Antibody mutations against a helical sporulation protein

The site on this Bacillaceae sporulation protein posed a mixed chemical problem: its helices set leucines, isoleucines and tyrosines among glutamates and arginines, so a binder had to cover nonpolar surface without stranding the neighbouring charges. The complexes were computed, and each outcome came from scoring those models, with no experimental measurement.

Target sequence: MDQSLTYLQEVLSNYTEEIDAIRDIDEKISTNQYPSENLFSRDLDEEESRILREIILKEIHHANESGDHERGYQLHEVYELLY

Starting antibody Fv: VH: EVQLVESGGGLVQPGGSLRLSCAASGFTFSDYFMNWVRQAPGKGLEWVGEIKKKAYGSTTHYAESVKGRFTISRDDSKNSLYLQMNSLKTEDTAVYYCARVKIEYYPYGGVDDALDPWGQGTTVTVSS VL: DIVMTQTPLSLSVTPGQPASISCKSSQSRYLDLSSLALNWVLQKPGQSPQRLIYEASNRDSGVPDRFSGSGSGTDFTLKISRVEAEDVGVYYCMQLLYQPTFGQGTKLEIK

Modelled complex:
Amino acid sequence: MDQSLTYLQEVLSNYTEEIDAIRDIDEKISTNQYPSENLFSRDLDEEESRILREIILKEIHHANESGDHERGYQLHEVYELLY
Amino acid sequence: EVQLVESGGGLVQPGGSLRLSCAASGFTFSDYFMNWVRQAPGKGLEWVGEIKKKAYGSTTHYAESVKGRFTISRDDSKNSLYLQMNSLKTEDTAVYYCARVKIEYYPYGGVDDALDPWGQGTTVTVSS
Amino acid sequence: DIVMTQTPLSLSVTPGQPASISCKSSQSRYLDLSSLALNWVLQKPGQSPQRLIYEASNRDSGVPDRFSGSGSGTDFTLKISRVEAEDVGVYYCMQLLYQPTFGQGTKLEIK
């Protein structure tokens, strides 16, 4: 699995109990074994992309505040892709 | 200096076609998403569409008001962005700007989201 | 879709006096993070737009410190502590979290 998708899936695990759409997205990543984040993004509709961009942006800022810049960078790769 | 210059605007009749160009310099054009934004006379700014960077297959997305009529393309070897406008309507009359999309990560602050820079604009007038 | 609503739409200010412009975004369906993607831009007469503020409160390079942005959730404010003649133009709030959307604009004029 692509390294940035691994970071994304870790982030999504924090929201799967609270947001049904996030649970569905997490299942897509686990089930389809995307070879790249670009192929993953093609399976998202506009609403799913909006949800992910909100969550990812928050988590990038959280990663930077905690000094985890590798996580911040990898999440940014997905954030840019979903624009 | 990072710079965008639009060209190709003019007067065209309803139902006609026009192609706008945007020449980029001062940055690695293929690494950036690009947007078209328009401004009707005396009105505010309206997003027209985007084209993703080369690494993401240069896919496009459009505002509903232009979908099916406008086509965005890019030629990364010429550092150029294009807007093909077909089936033009009087409500398409506007100044058209190209803008670079800046989504840059930095460890201190996070992500810098911007349309930066903007070009000077090129005027399209659709009238009988 | 995100709707950005600015008030006032027009503002006439005596030089040296403060100005305040409000922007309200429609609420996100899932998380309220629009402050992290909220920008303020200024379009001076005869010019293209240029950014003043990003992430609701951060001044862009070269922007005077008389400009300040604030707000969170859905309510944001741009303040100019002392308006100068060069500040004339139309101010837009905008968001880039989704497809770009702009407020209606606030025209600032010198009285």

Numbering is sequential along each chain. Antibody residues are marked heavy or light, and other numbered residues are the target's. Each variant was compared with the parent, the best design up to that point.

The first mutation was light leucine 96 to valine, in CDR-L3, where the backbone hydrogen-bonded to Arg53. It was predicted to be harmless, but was not kept. Valine only grazed Tyr83, and that bond disappeared along with the packing of light Leu36 against His61, suggesting that neither was essential.

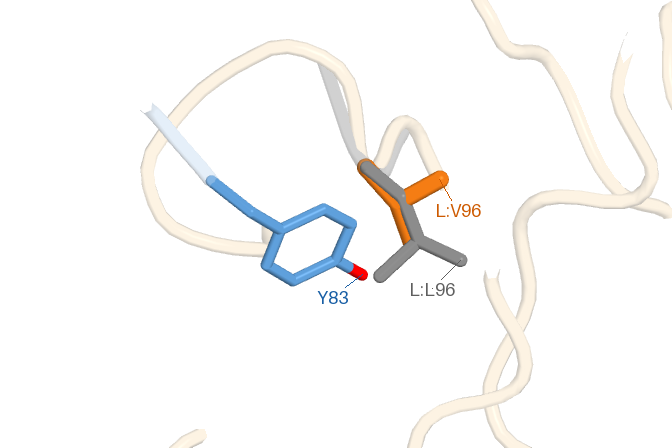
Light leucine 96 to valine beside Tyr83, with the old side chain gray, the new one orange and the target blue. Dashes in these pictures mark polar contacts in a single prediction; a bond that most other predictions lack is treated as absent in the text.

Light leucine 31 to methionine altered a CDR-L1 residue that lay against Glu54 and Ile55, its backbone bonded to Glu54. The ranking hardly moved, and the parent stayed. Methionine also reached Tyr15 and Lys58 but lacked the backbone bond, perhaps an even trade.

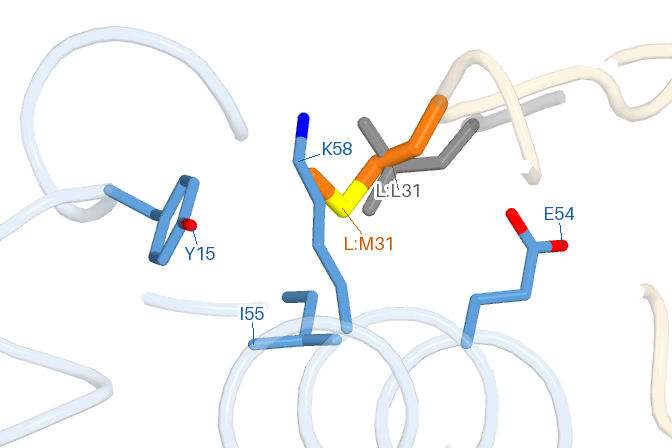
Light leucine 31 to methionine, with Tyr15, Glu54, Ile55 and Lys58.

In CDR-H3, heavy valine 111 to proline replaced a side chain nestled among Leu57, Ile60, His76 and Tyr79. This variant ranked far worse and was dropped. No reliable complex emerged, possibly because proline restricted the backbone and distorted the loop over this largely nonpolar patch.

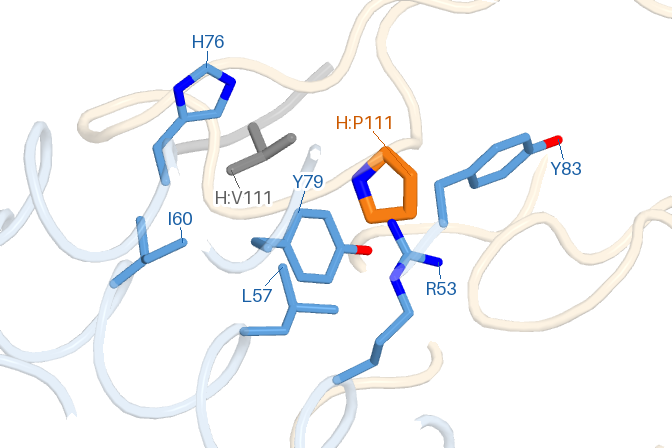
Heavy valine 111 to proline, laid onto the parent's pose near Leu57, Ile60, His76 and Tyr79.

Heavy lysine 52 to leucine removed a CDR-H2 amine that hydrogen-bonded to the backbone of Leu81. The modelled interface deteriorated sharply, leaving the antibody's placement uncertain. Leucine's side chain cannot donate that bond, which may explain the loss.

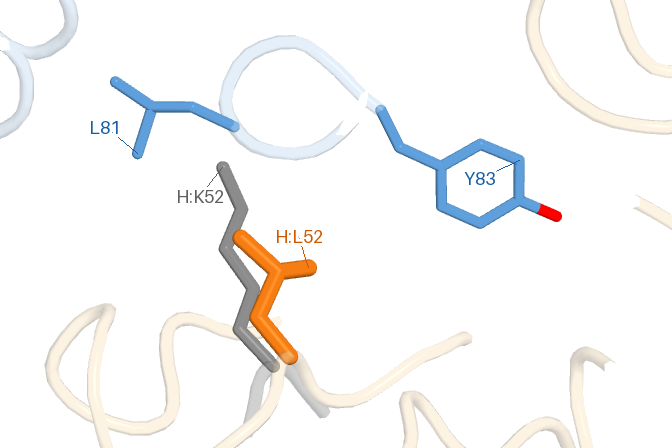
Heavy lysine 52 to leucine, superimposed on the parent's pose beside Leu81 and Tyr83.

The next variant combined heavy tyrosine 105 to threonine with light tyrosine 98 to tryptophan. The heavy tyrosine contacted Ile60, Asn64, Gly72, Tyr73 and His76, hydrogen-bonding to Asn64 and the His69 backbone; the light one rested against Arg50 and Glu54, bonding to the latter. The pair was far inferior by the score and gave no dependable pose. Losing the heavy-chain ring was a plausible cause, but this variant could not separate the mutations.

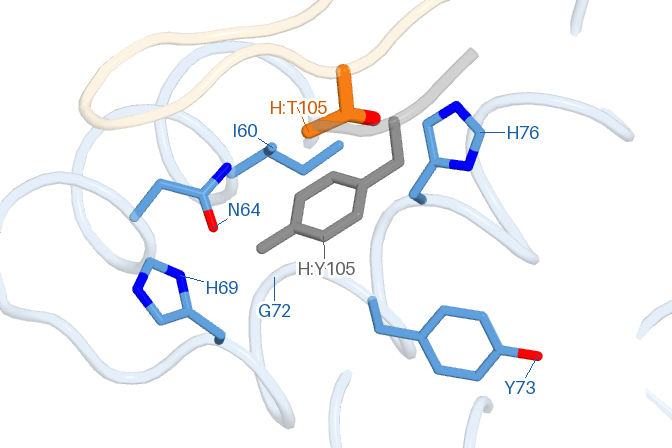
Heavy tyrosine 105 to threonine, with Ile60, Asn64, His69, Gly72, Tyr73 and His76.

Light aspartate 32 to asparagine neutralized a CDR-L1 residue that only brushed Glu54. It ranked level with the parent, which was retained. Asparagine made no persistent contact, consistent with a peripheral position.

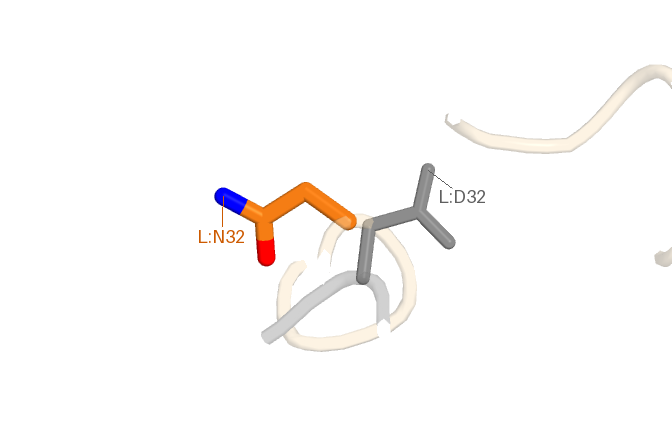
Light aspartate 32 to asparagine, with no target residue near enough to draw.

Light tyrosine 30 to lysine replaced a side chain that covered Ile19, Glu47 and Ile51 and hydrogen-bonded to Glu47. The score was essentially unchanged, so the parent stood. Lysine found no steady partner, while light Ser28 lost its bond to Glu54 and light Leu31 its packing there. The contacts do not explain this tolerance.

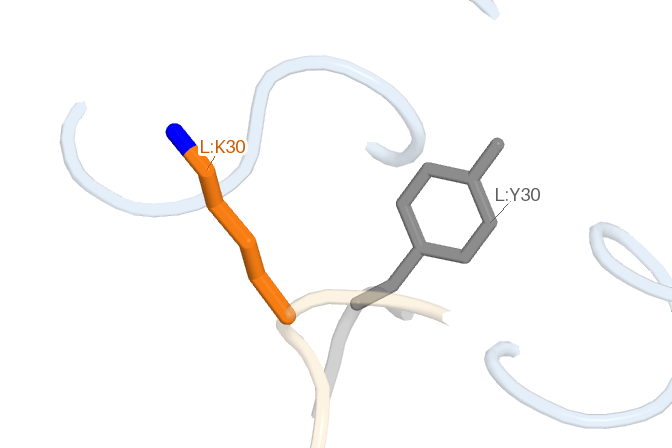
Light tyrosine 30 to lysine, with the parent laid onto the variant's pose.

Light leucine 96 to tryptophan added bulk where the backbone bonded to Arg53. The variant was neither superior nor inferior by the score and was set aside. Tryptophan settled against Tyr83, a gain perhaps offset by losing the Arg53 bond and the backbone bond from heavy Ile103 to His76.

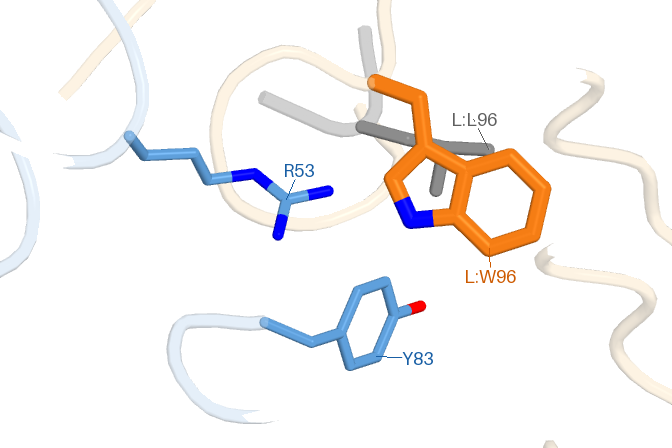
Light leucine 96 to tryptophan, beside Arg53 and Tyr83.

In CDR-L2, light glutamate 55 to glutamine took the charge from a hydrogen-bond partner of His61. The predicted effect was negligible, and glutamate stayed. The His61 bond vanished, light Tyr30 left Glu47, and like charges drew close, light Asp1 to Glu46 and light Arg29 to Arg50. Why these shifts cost so little was unclear.

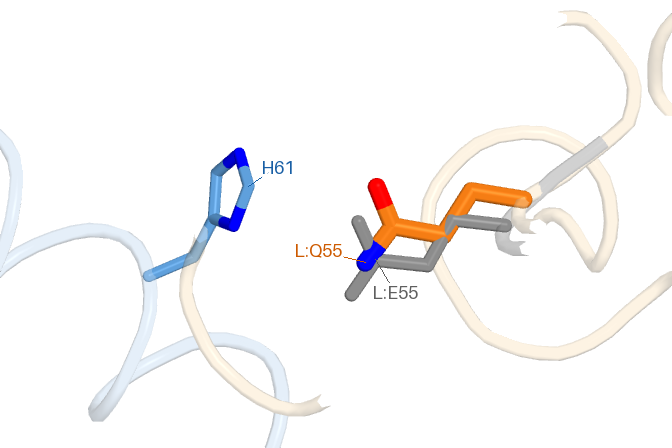
Light glutamate 55 to glutamine, near His61.

Light tyrosine 98 to aspartate exchanged the ring against Arg50 and Glu54 for a short acid. It ranked about equally and was not adopted. A new salt bridge to Arg53 may have compensated for the ring's contacts and for hydrogen bonds lost by heavy Tyr105, light Tyr30 and light Leu96.

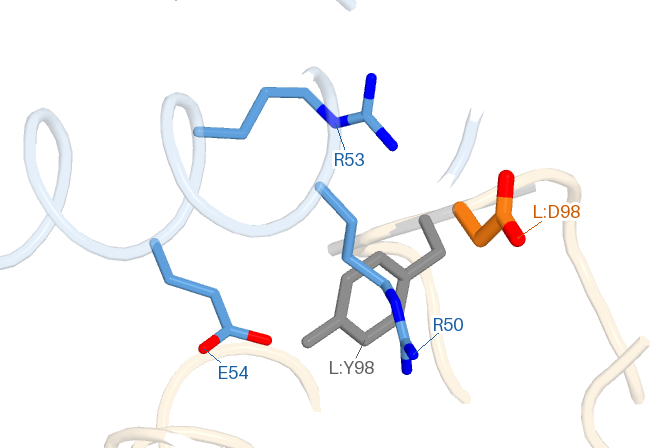
Light tyrosine 98 to aspartate, with Arg50, Arg53 and Glu54.

Next door, light glutamine 99 to arginine changed a residue with no lasting target contact. The modelled interface improved, and this variant became the parent. Arginine formed a salt bridge with Glu46, its length and positive charge probably engaging an acid that glutamine had not.

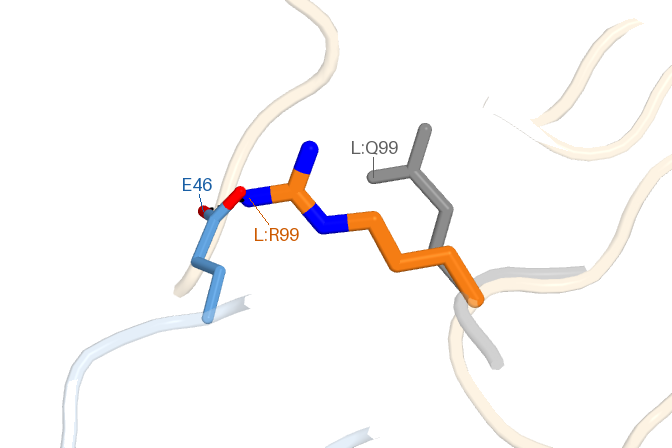
Light glutamine 99 to arginine, beside Glu46.

Heavy glycine 109 to glutamate added a side chain where the CDR-H3 backbone hydrogen-bonded to His61 and Asn64. It was predicted to be very harmful and was rejected. The complex could not be placed with confidence; so close an approach to the helix may require glycine's small size or backbone freedom.

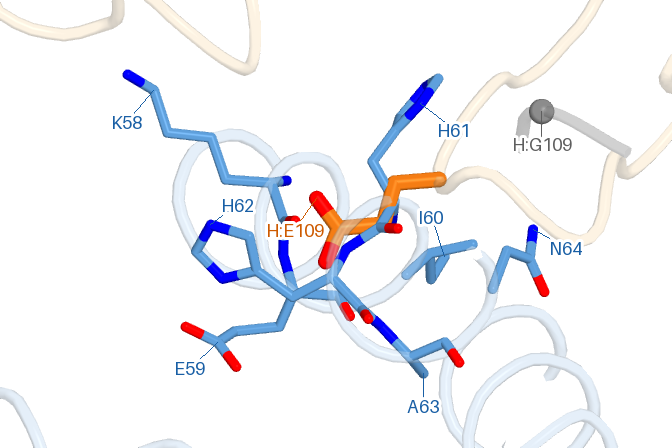
Heavy glycine 109 to glutamate, laid onto the parent's pose along Lys58 through Asn64.

Heavy tyrosine 56 to valine shortened a CDR-H2 residue that touched Glu80 and Leu81 and hydrogen-bonded to Glu80. The variant ranked better and was carried forward. Valine contacted Asn38 and Leu81, while heavy Phe33 gained packing with Leu81, heavy Tyr108 with His69 and light Leu97 with Leu57. This fit apparently outweighed losing the salt bridge from heavy Lys53 to Glu80 and the backbone bonds of heavy Gly109.

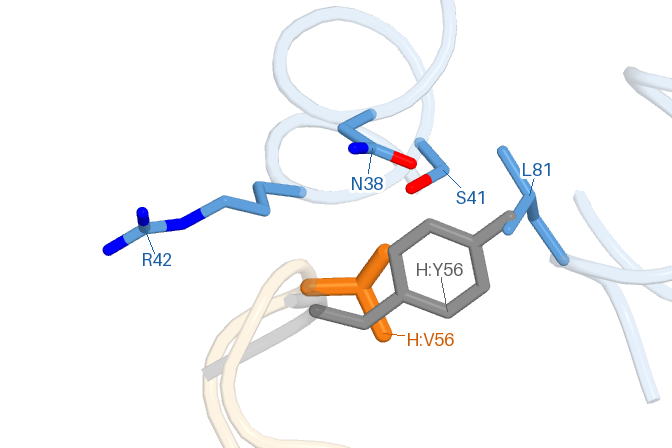
Heavy tyrosine 56 to valine near Asn38, Ser41, Arg42 and Leu81, with the parent laid onto the new pose.

Heavy tyrosine 105 to threonine then came alone, removing the ring held among Ile60, Asn64, Gly72, Tyr73 and His76. The variant ranked far worse, with no trustworthy pose, and was discarded. In this parent the mutation was damaging by itself, presumably because threonine could neither fill the ring's space nor reach its hydrogen-bond partners.

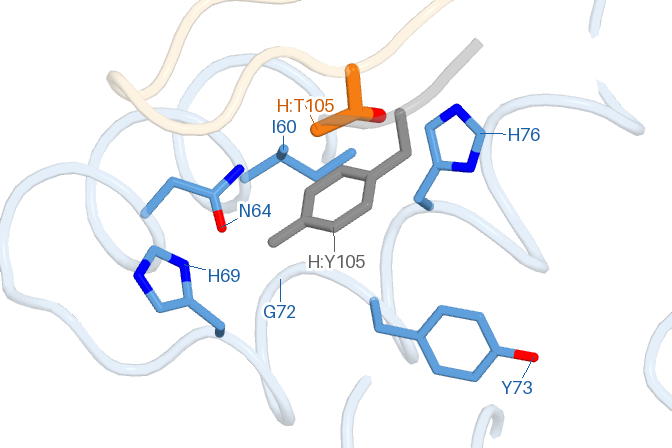
Heavy tyrosine 105 to threonine alone, among Ile60, Asn64, His69, Tyr73 and His76.

Heavy aspartate 113 to glutamine neutralized a CDR-H3 residue that formed a salt bridge with Arg53 and both touched and hydrogen-bonded to Tyr79. It was superior by the score and joined the parent. Glutamine kept the Tyr79 contacts and hydrogen-bonded to Arg53. Backbone bonds appeared from heavy Lys54 to Arg42 and from light Arg29 and light Tyr30 to Glu54, although light Leu97 lost packing with Arg53 and Leu57. The longer amide may have let both chains settle more favorably.

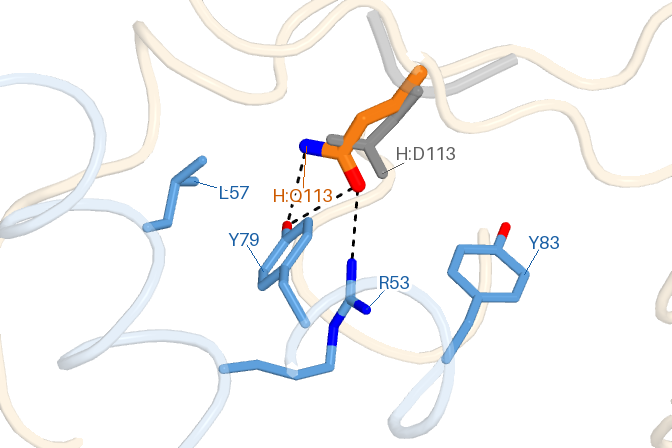
Heavy aspartate 113 to glutamine, with Arg53, Leu57, Tyr79 and Tyr83.

Light leucine 31 to phenylalanine came with light leucine 33 to valine. Both leucines touched Glu54, the former also Ile55 and the latter Lys58. Together the mutations were predicted to be helpful, and both were kept. Phenylalanine added Tyr15 and Lys58 while retaining the backbone bond to Glu54 that methionine had lost; valine kept its predecessor's partners. Light Arg99 gained packing with Tyr83 as heavy Phe33 and heavy Val101 lost it, and heavy Lys54 released Arg42. Broader packing with an intact backbone bond may have helped, but neither mutation could be credited alone.

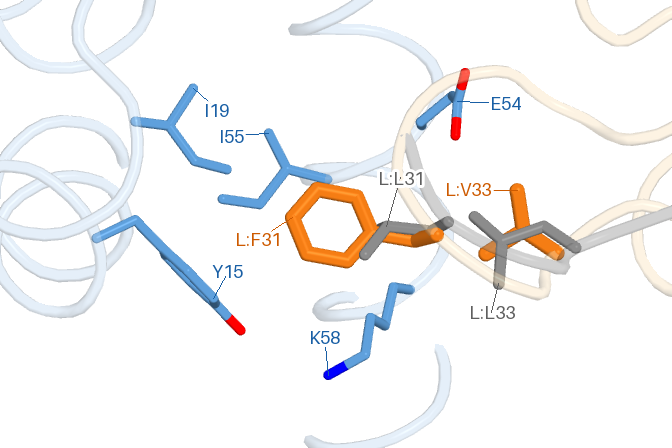
Light leucine 31 to phenylalanine and light leucine 33 to valine, with Tyr15, Ile19, Glu54, Ile55 and Lys58.

That variant was the best overall and ranked far better than the start, carrying heavy Val56, heavy Gln113, light Phe31, light Val33 and light Arg99.

Its sequence: VH: EVQLVESGGGLVQPGGSLRLSCAASGFTFSDYFMNWVRQAPGKGLEWVGEIKKKAVGSTTHYAESVKGRFTISRDDSKNSLYLQMNSLKTEDTAVYYCARVKIEYYPYGGVDQALDPWGQGTTVTVSS VL: DIVMTQTPLSLSVTPGQPASISCKSSQSRYFDVSSLALNWVLQKPGQSPQRLIYEASNRDSGVPDRFSGSGSGTDFTLKISRVEAEDVGVYYCMQLLYRPTFGQGTKLEIK

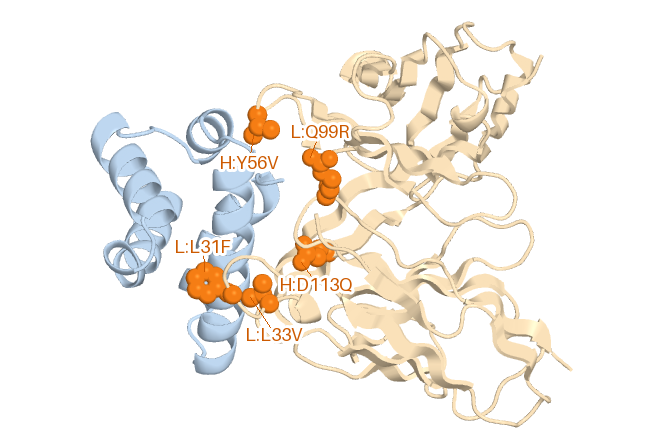
The whole final complex, with the target pale blue, the antibody pale orange and side chains that differ from the start as orange spheres.

The predictions favored a binder anchored through CDR-H3, with tyrosine at heavy 105 against Tyr73 and His76, valine at heavy 111 on the Leu57, Ile60 and Tyr79 patch, and glycine at heavy 109, supported by lysine at heavy 52. Around that core they preferred a compact nonpolar residue at heavy 56 beside Leu81, a neutral amide at heavy 113 between Arg53 and Tyr79, and a long cation at light 99 facing Glu46. An aromatic at light 31 and a small branched residue at light 33 were favored as a pair.

Light positions 30, 32, 55, 96 and 98 tolerated the single mutations tried, without gain. The changes to avoid in these models were shrinking the ring at heavy 105, placing proline at heavy 111, adding an acidic side chain at heavy 109 and making heavy 52 nonpolar.